# Designing a minibinder for an SRPBCC domain-containing protein

The target is an SRPBCC domain-containing protein from Actinomycetes.

Target sequence: MAGRYELALASEAATVTAELLLPGVPPGRALAAFTDPEIVRSWWTAELTVHLVPGGEYLARFPALGQTMIGVVEQYEPGRLLAFTWGWSHQPEAAGRYGVTVSAEPAASGEGPGTRLEVVHAPRAGAEIAPDDPAPGEHLAGWEHFLPRMAASLTAC

Starting binder: SKEMEALIKEFNKLAKKILEAVKELHKEVNASGDPEFTKQFDTLLLQMHVIAETVPESPEEAKNQIAQGEELLAKVKALLAKVKRALYG

Predicted complex (target, then binder):
């Protein structure tokens, strides 16, 4: 039985923001959903290779697709913050127009301590993003689909 | 160029159609509760990410992107029909 959680998503000006409230999940475990290969495999259906230092690789391989989401770690603070760039292996020269920032902080819930987790998928500074660029709509659709799977798995008893 | 701008606009219009079809498919796949349909949906959604985030550098690349998008739309519609048949007969 899936646990309780809250999820809100919004999209504005090429930025997708997701906020989750995860009862009973410590910030370290919540952030590990983006850094632990076993957890990533379960909700994102991807094989993660990551070196958690600025400049390190952030590679999410999707075997069913034969493609890799290729990124570079920009910031990492255990249990609090992960930022990485976003691109695809078929066109690595176009990677890095967008970035993802995941932040976790302690938050109270009705069942005791939990985590507020925020995922922001936005244009990187200086990126030229056309008003009708289709990527933000796709980013929203992807997070809408996968984040509930992540949250349910993290909060399951 | 004018050709390139027209092709980019054509693809962006196609991408909106694909996104709308994907939204409808997502609802029906969730209603089905079928893990195999979910796996197929996951793949199509990820294919859309790859195609939509392609930045063509020539008219030939833009035309290929459009062709890939048209193929994806057809796959989305085919899966939607399959899921609806399973749900509603």

All structures and outcomes here are computed predictions that no experiment has verified.

## Binder helices 1 and 2

Problem: Do the binder edits N12->R and L87->R reduce predicted affinity for the target?

Solution: No, predicted affinity increases, and this design becomes the current lead. In helix 1, N12 hydrogen-bonds to target D132. The longer, positive arginine forms a salt bridge with that aspartate and also reaches target P134. Position 87, in helix 3, makes no lasting contact either way, so R12 is the likelier cause, though the edits are not tested apart.

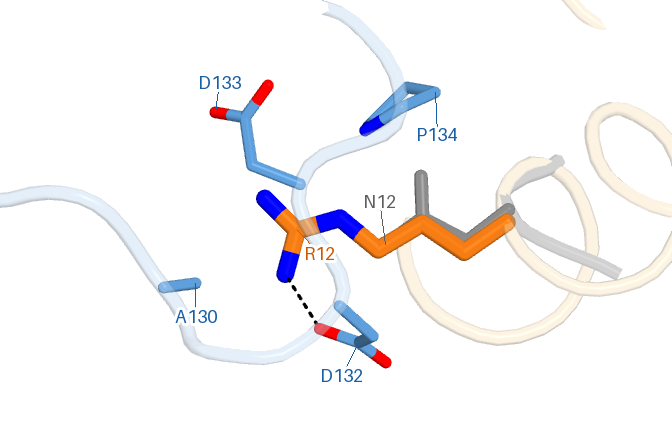
N12->R beside target D132 and P134, with the old side chain gray, the new one orange and target residues blue. Only one of the repeated predictions is pictured each time, with dashes for its possible hydrogen bonds; the text goes by what most predictions agree on, which may be fewer bonds.

Problem: Do L45->M and E53->L reduce modelled binding?

Solution: Yes, they reduce it sharply, leaving no reliable pose. Both sit in helix 2. L45 rests against target A141, G142, H145 and F146, while E53 hydrogen-bonds to target W86, W88 and H139. A leucine side chain cannot make those bonds, a plausible cost, although the more flexible methionine may also fit poorly.

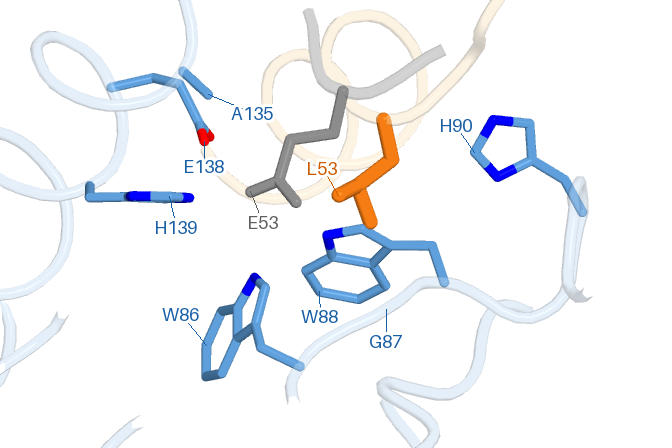
E53->L overlaid on the lead's pose, near target W86, W88 and H139.

Problem: Is predicted binding diminished in the design with R12->K and L46->F?

Solution: Yes, it is greatly diminished, and the binder docks differently. L46, in helix 2, nestles among target F62, L65 and F146, whereas F46 lies against target G56, E57 and V72. Lysine keeps the charge of R12 but holds no stable contact. The phenyl ring may be too bulky for the original site, but either edit could drive the move.

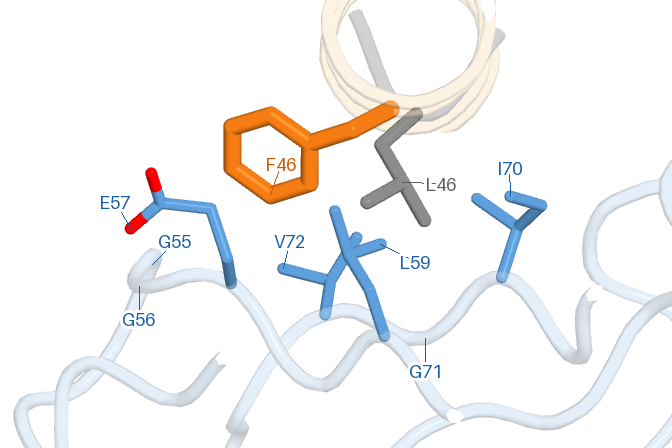
L46->F near target G56, E57 and V72, with the lead overlaid on the variant's pose.

Problem: Is it correct to expect the design with R12->Y, T43->W and Q47->I to outperform the current lead?

Solution: No, it is predicted to underperform badly, and its placement is uncertain. In helix 2, T43 only grazes target A64 and L65, and Q47 leans on that same leucine. Tryptophan and branched isoleucine might crowd this target loop, while tyrosine gives up the salt bridge to target D132.

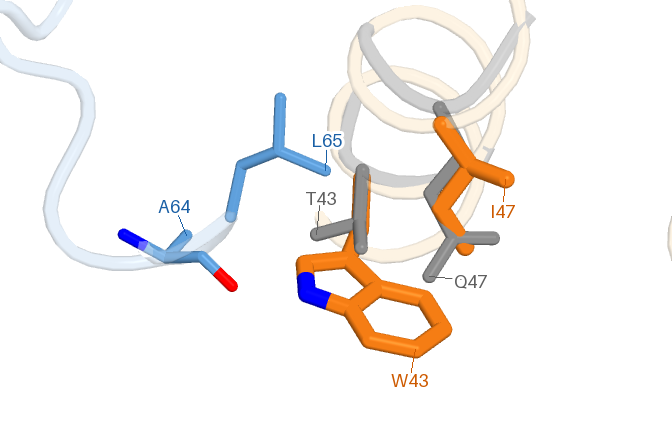
T43->W and Q47->I overlaid on the lead's pose, beside target A64 and L65.

Problem: How does the design with R12->V and H49->S fare against the current lead?

Solution: It is predicted to fare much worse, without a dependable pose. H49, in helix 2, touches target W88 and E138 and hydrogen-bonds to the latter's backbone. Serine is probably too short to fill that space, and valine offers target D132 no polar partner.

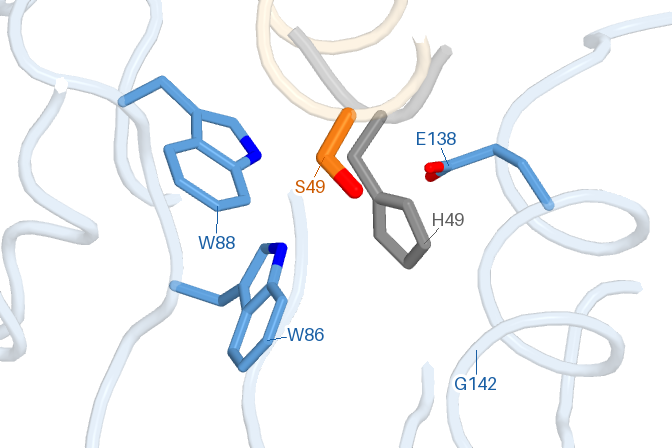
H49->S overlaid on the lead's pose, near target W88 and E138.

Problem: Would R12->H with H49->K make a stronger or a weaker candidate?

Solution: Far weaker, the prediction suggests, and no clear binding arrangement emerges. Lysine at 49 might seem a good partner for target E138, but its long, charged side chain may sit poorly against target W88. Histidine at 12 also gives up arginine's dependable positive charge, so the cause is unsettled.

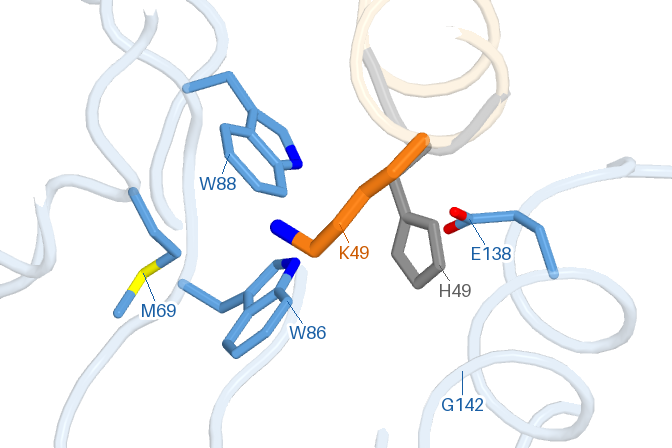
H49->K overlaid on the lead's pose, near target W86, W88 and E138.

Problem: Do D42->Y and H49->S reduce the binder's predicted affinity?

Solution: Yes, affinity is predicted to fall steeply, with no trustworthy pose. D42, in helix 2, forms a salt bridge with target R149, hydrogen-bonds to target H145 and touches target F146. Tyrosine removes the charge and adds bulk. Serine at 49 features in a second loss, but again has a companion edit.

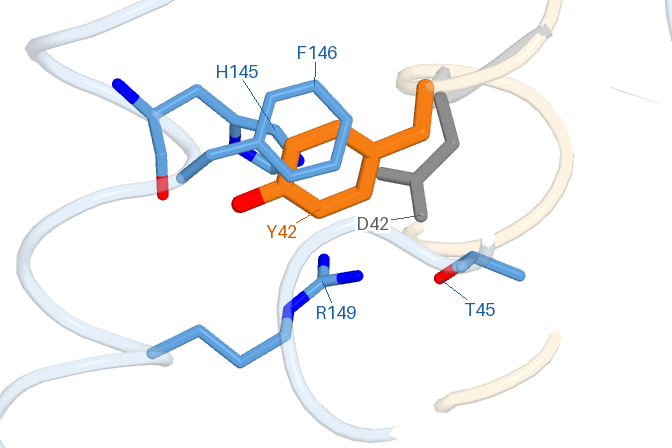
D42->Y overlaid on the lead's pose, near target H145, F146 and R149.

Problem: Do F41->W, L45->I and E53->R reduce modelled binding?

Solution: Yes, heavily, and the model cannot place the binder with confidence. F41 and L45, both in helix 2, lie against target H145, where a larger ring and a beta-branched side chain could upset the fit. Arginine at 53 also puts a hydrogen-bond donor where glutamate can accept bonds from target W86, W88 and H139.

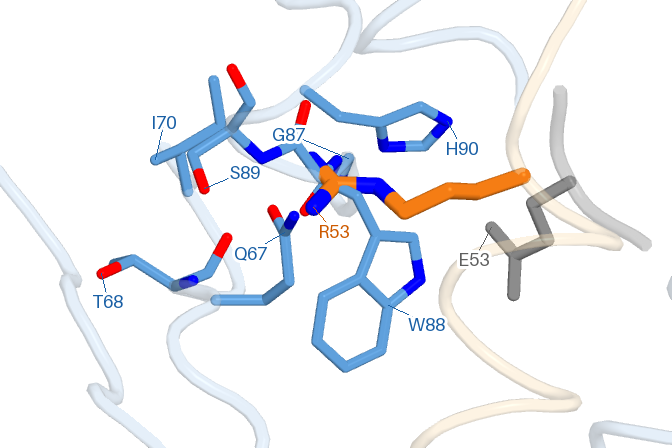
E53->R overlaid on the lead's pose, near target Q67, W88 and H90.

Problem: Is predicted binding diminished in the design with R12->Q and T38->V?

Solution: Yes, it is much diminished. Q12 hydrogen-bonds to the backbone of target P131 and D132, but loses the salt bridge and the contact with target P134. Position 38, in helix 2, just brushes target R149 as either residue. The weaker hold at 12 may contribute, though these contacts hardly explain so large a drop.

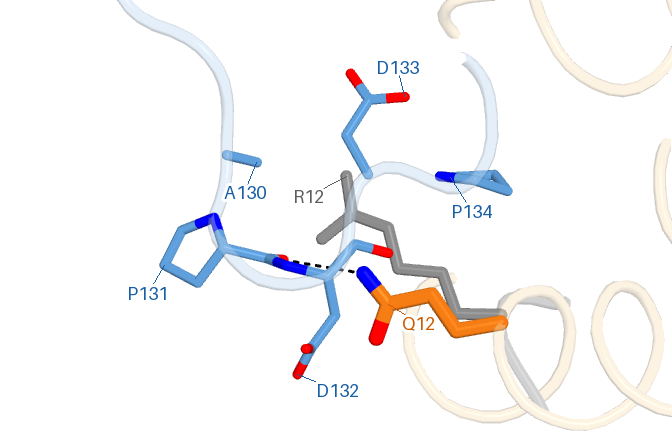
R12->Q beside target P131, D132 and P134.

Problem: Is it correct to expect the design with L19->H, L45->N and M48->Q to outperform the current lead?

Solution: No, it is predicted to fall far short, with no settled pose. L19 in helix 1 covers target G137, M48 in helix 2 lies along target E138, and L45 covers target A141 and G142. Small residues leave this target helix open to close hydrophobic packing, which three polar replacements probably spoil.

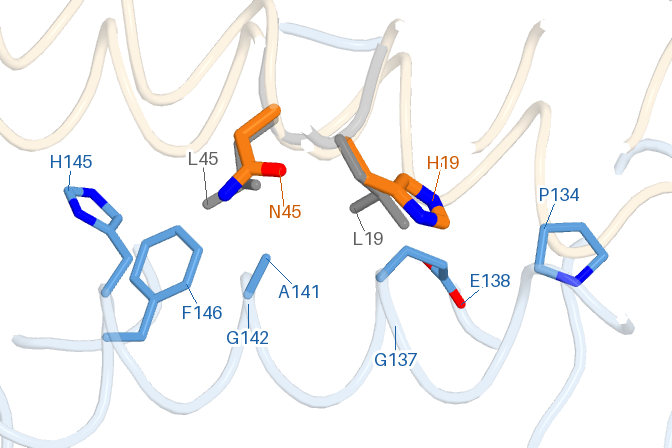
L45->N and L19->H overlaid on the lead's pose, near target G137, A141 and G142.

## The loop after helix 2 and the nearby helix faces

Problem: How does the design with T54->D and V55->P fare against the current lead?

Solution: It fares far worse in the prediction. In the binder's loop, D54 trades a hydrogen bond to target H90 for a salt bridge with target R97. Proline lacks an amide hydrogen, and the backbone bond from 55 to target Q91 disappears. Binder E53 gains a backbone bond to target R97 but loses its bond to target W88. The new links apparently cannot repay the lost ones.

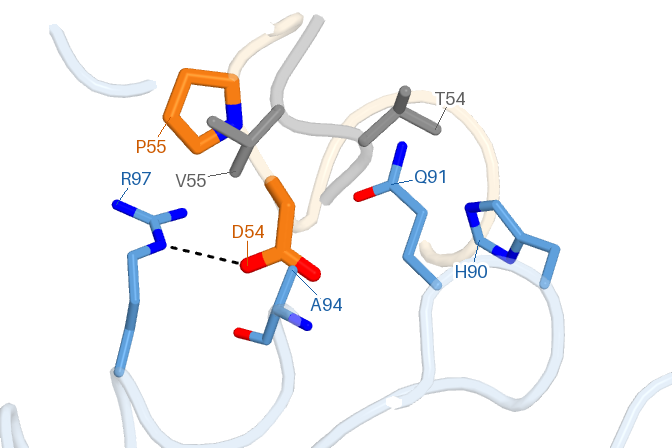
T54->D and V55->P beside target H90, Q91, A94 and R97.

Problem: Would D42->H with V55->I make a stronger or a weaker candidate?

Solution: A much weaker one is predicted, and its pose is unresolved. Histidine cannot replace the negative charge facing target R149. Isoleucine can in principle keep the backbone bond to target Q91, so position 42 is the likelier culprit, although extra bulk near target A94 and R97 could matter.

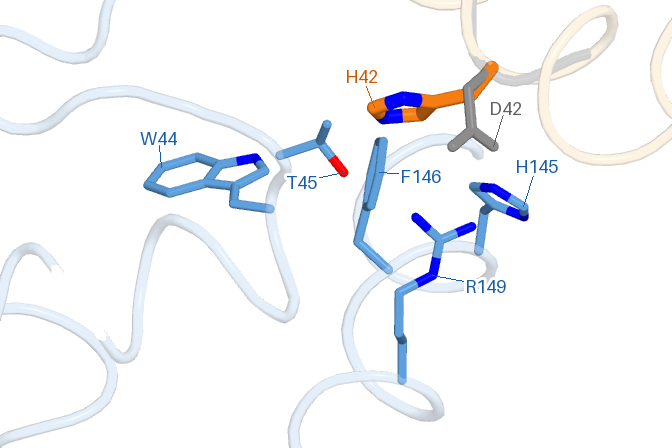
D42->H overlaid on the lead's pose, near target H145, F146 and R149.

Problem: Do R12->F, M48->H and E53->I reduce predicted affinity?

Solution: Yes, predicted affinity drops greatly, and no convincing pose remains. Phenylalanine cannot pair with target D132, histidine replaces the flexible methionine along target E138, and isoleucine cannot hydrogen-bond to target W86, W88 or H139. Every replacement of E53 has accompanied a large loss, suggesting its importance without isolating it.

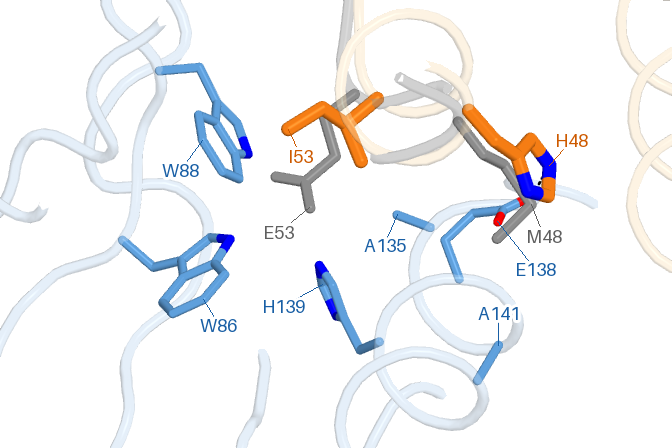
E53->I and M48->H near target W86, W88, E138 and H139.

Problem: Do T43->V and T54->F reduce modelled binding?

Solution: No, they increase it, and this design becomes the current lead. F54 gives up threonine's hydrogen bond to target H90 and instead lies against target H90 and Q91. V43 settles onto target A64, which threonine only skimmed. A close approach between two negative charges, binder E57 and target E93, also disappears. Better nonpolar packing at either edited site could explain the gain.

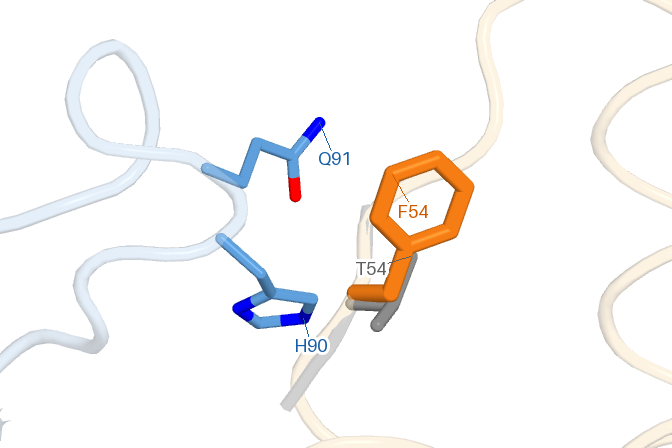
T54->F beside target H90 and Q91.

Problem: Is predicted binding diminished in the design with R12->H and A52->I?

Solution: No, it is essentially undiminished, and the current lead stays. H12 loses the salt bridge but hydrogen-bonds to both side chain and backbone of target D132, and still touches target P134. I52, in helix 2, adds target E138 to alanine's contact with target P134, while binder L46 loses touch with target F146. The salt bridge thus seems dispensable here, which points toward H49->K in the earlier design containing H12.

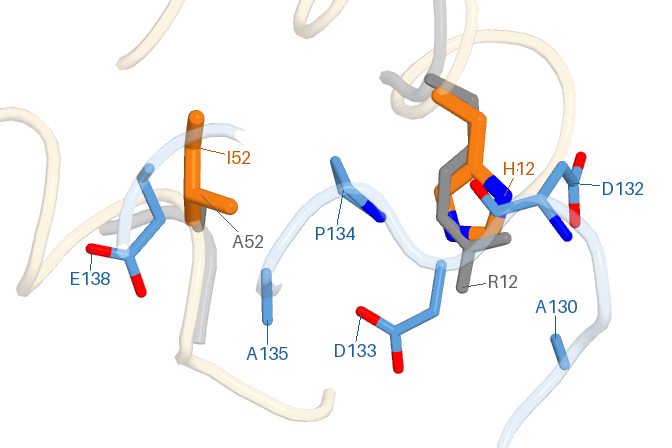
R12->H and A52->I beside target D132, P134 and E138.

## Binder side chains along the target helix

Problem: Is it correct to expect the design with L19->F and F41->N to outperform the current lead?

Solution: No, it is predicted to underperform by a wide margin, with no credible pose. Phenylalanine may be too large for the spot where L19 meets target G137, and asparagine removes the aromatic ring resting on target H145. Either edit could also disturb the binder's own helix packing.

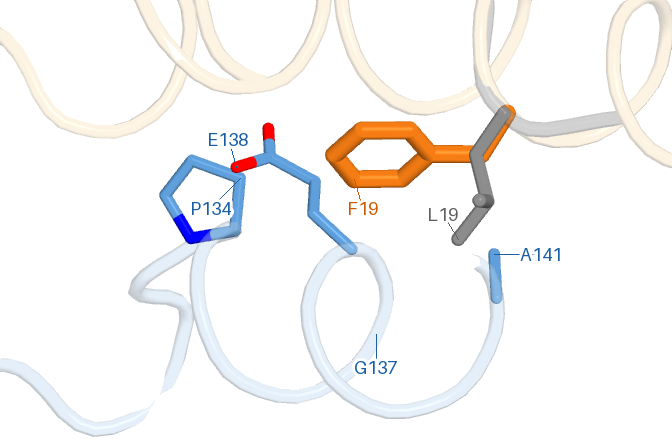
L19->F overlaid on the lead's pose, near target G137, E138 and A141.

Problem: How does the design with D42->E, H49->N and A78->E fare against the current lead?

Solution: It is predicted to fare better and becomes the current lead. E42 keeps the salt bridge to target R149 and the hydrogen bond to target H145, and its longer chain adds packing against that histidine. N49 still touches target W88 and E138, but hydrogen-bonds to the tryptophan instead of the glutamate's backbone. Binder F11 now reaches target P134, while position 78, in helix 3, has no lasting contact. Keeping the charge at 42 and a mid-sized polar group at 49 plausibly helps, but the credit cannot be divided.

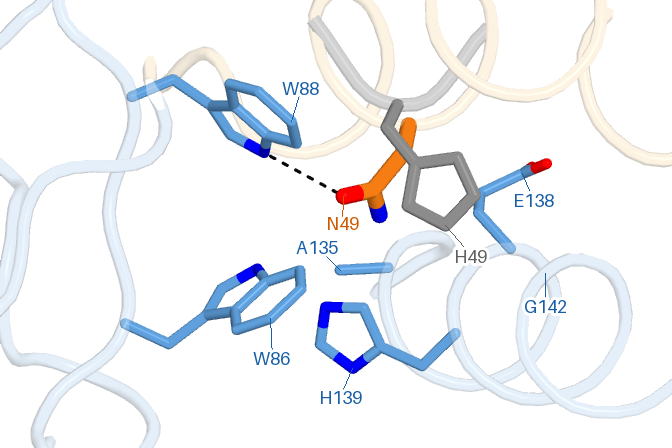
H49->N near target W86, W88 and E138.

## What this target wants from a binder

The best design carries N12->R, D42->E, T43->V, H49->N, T54->F, A78->E and L87->R. It is predicted to bind far better than the start, with a confidently modelled interface.

Best binder: SKEMEALIKEFRKLAKKILEAVKELHKEVNASGDPEFTKQFEVLLLQMNVIAEFVPESPEEAKNQIAQGEELLAKVKELLAKVKRARYG

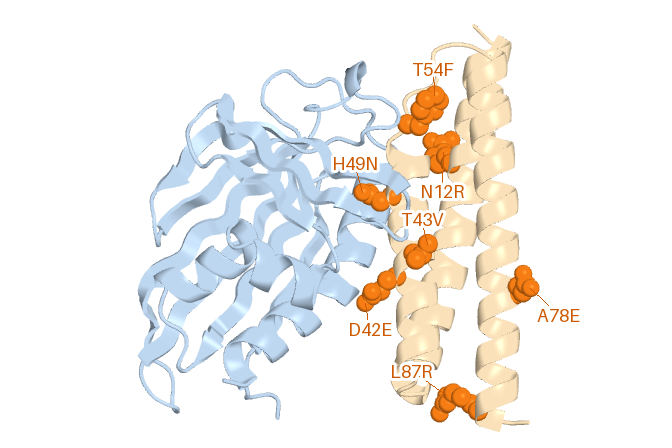
The whole final complex, with the target pale blue, the binder pale orange and side chains that differ from the start as orange spheres.

Since edits always come in groups, these preferences are inferences. The predictions favor an acidic residue at binder position 42 for target H145 and R149, and glutamate at 53 for target W86 and H139. They favor asparagine or histidine at 49 beside target W88, and arginine at 12 for target D132, with histidine tolerated in one design.

For packing, they favor binder L19, F41, L45 and M48 along the target helix from G137 to F146, and L46 among target F62, L65 and F146. In the loop, they favor phenylalanine at 54 against target H90 and Q91, with V55 keeping its backbone bond to that glutamine.

The predictions argue against removing the acids at 42 and 53, placing serine or lysine at 49 or proline at 55, and making the hydrophobic contacts at 19, 41, 45 and 46 bulkier or more polar.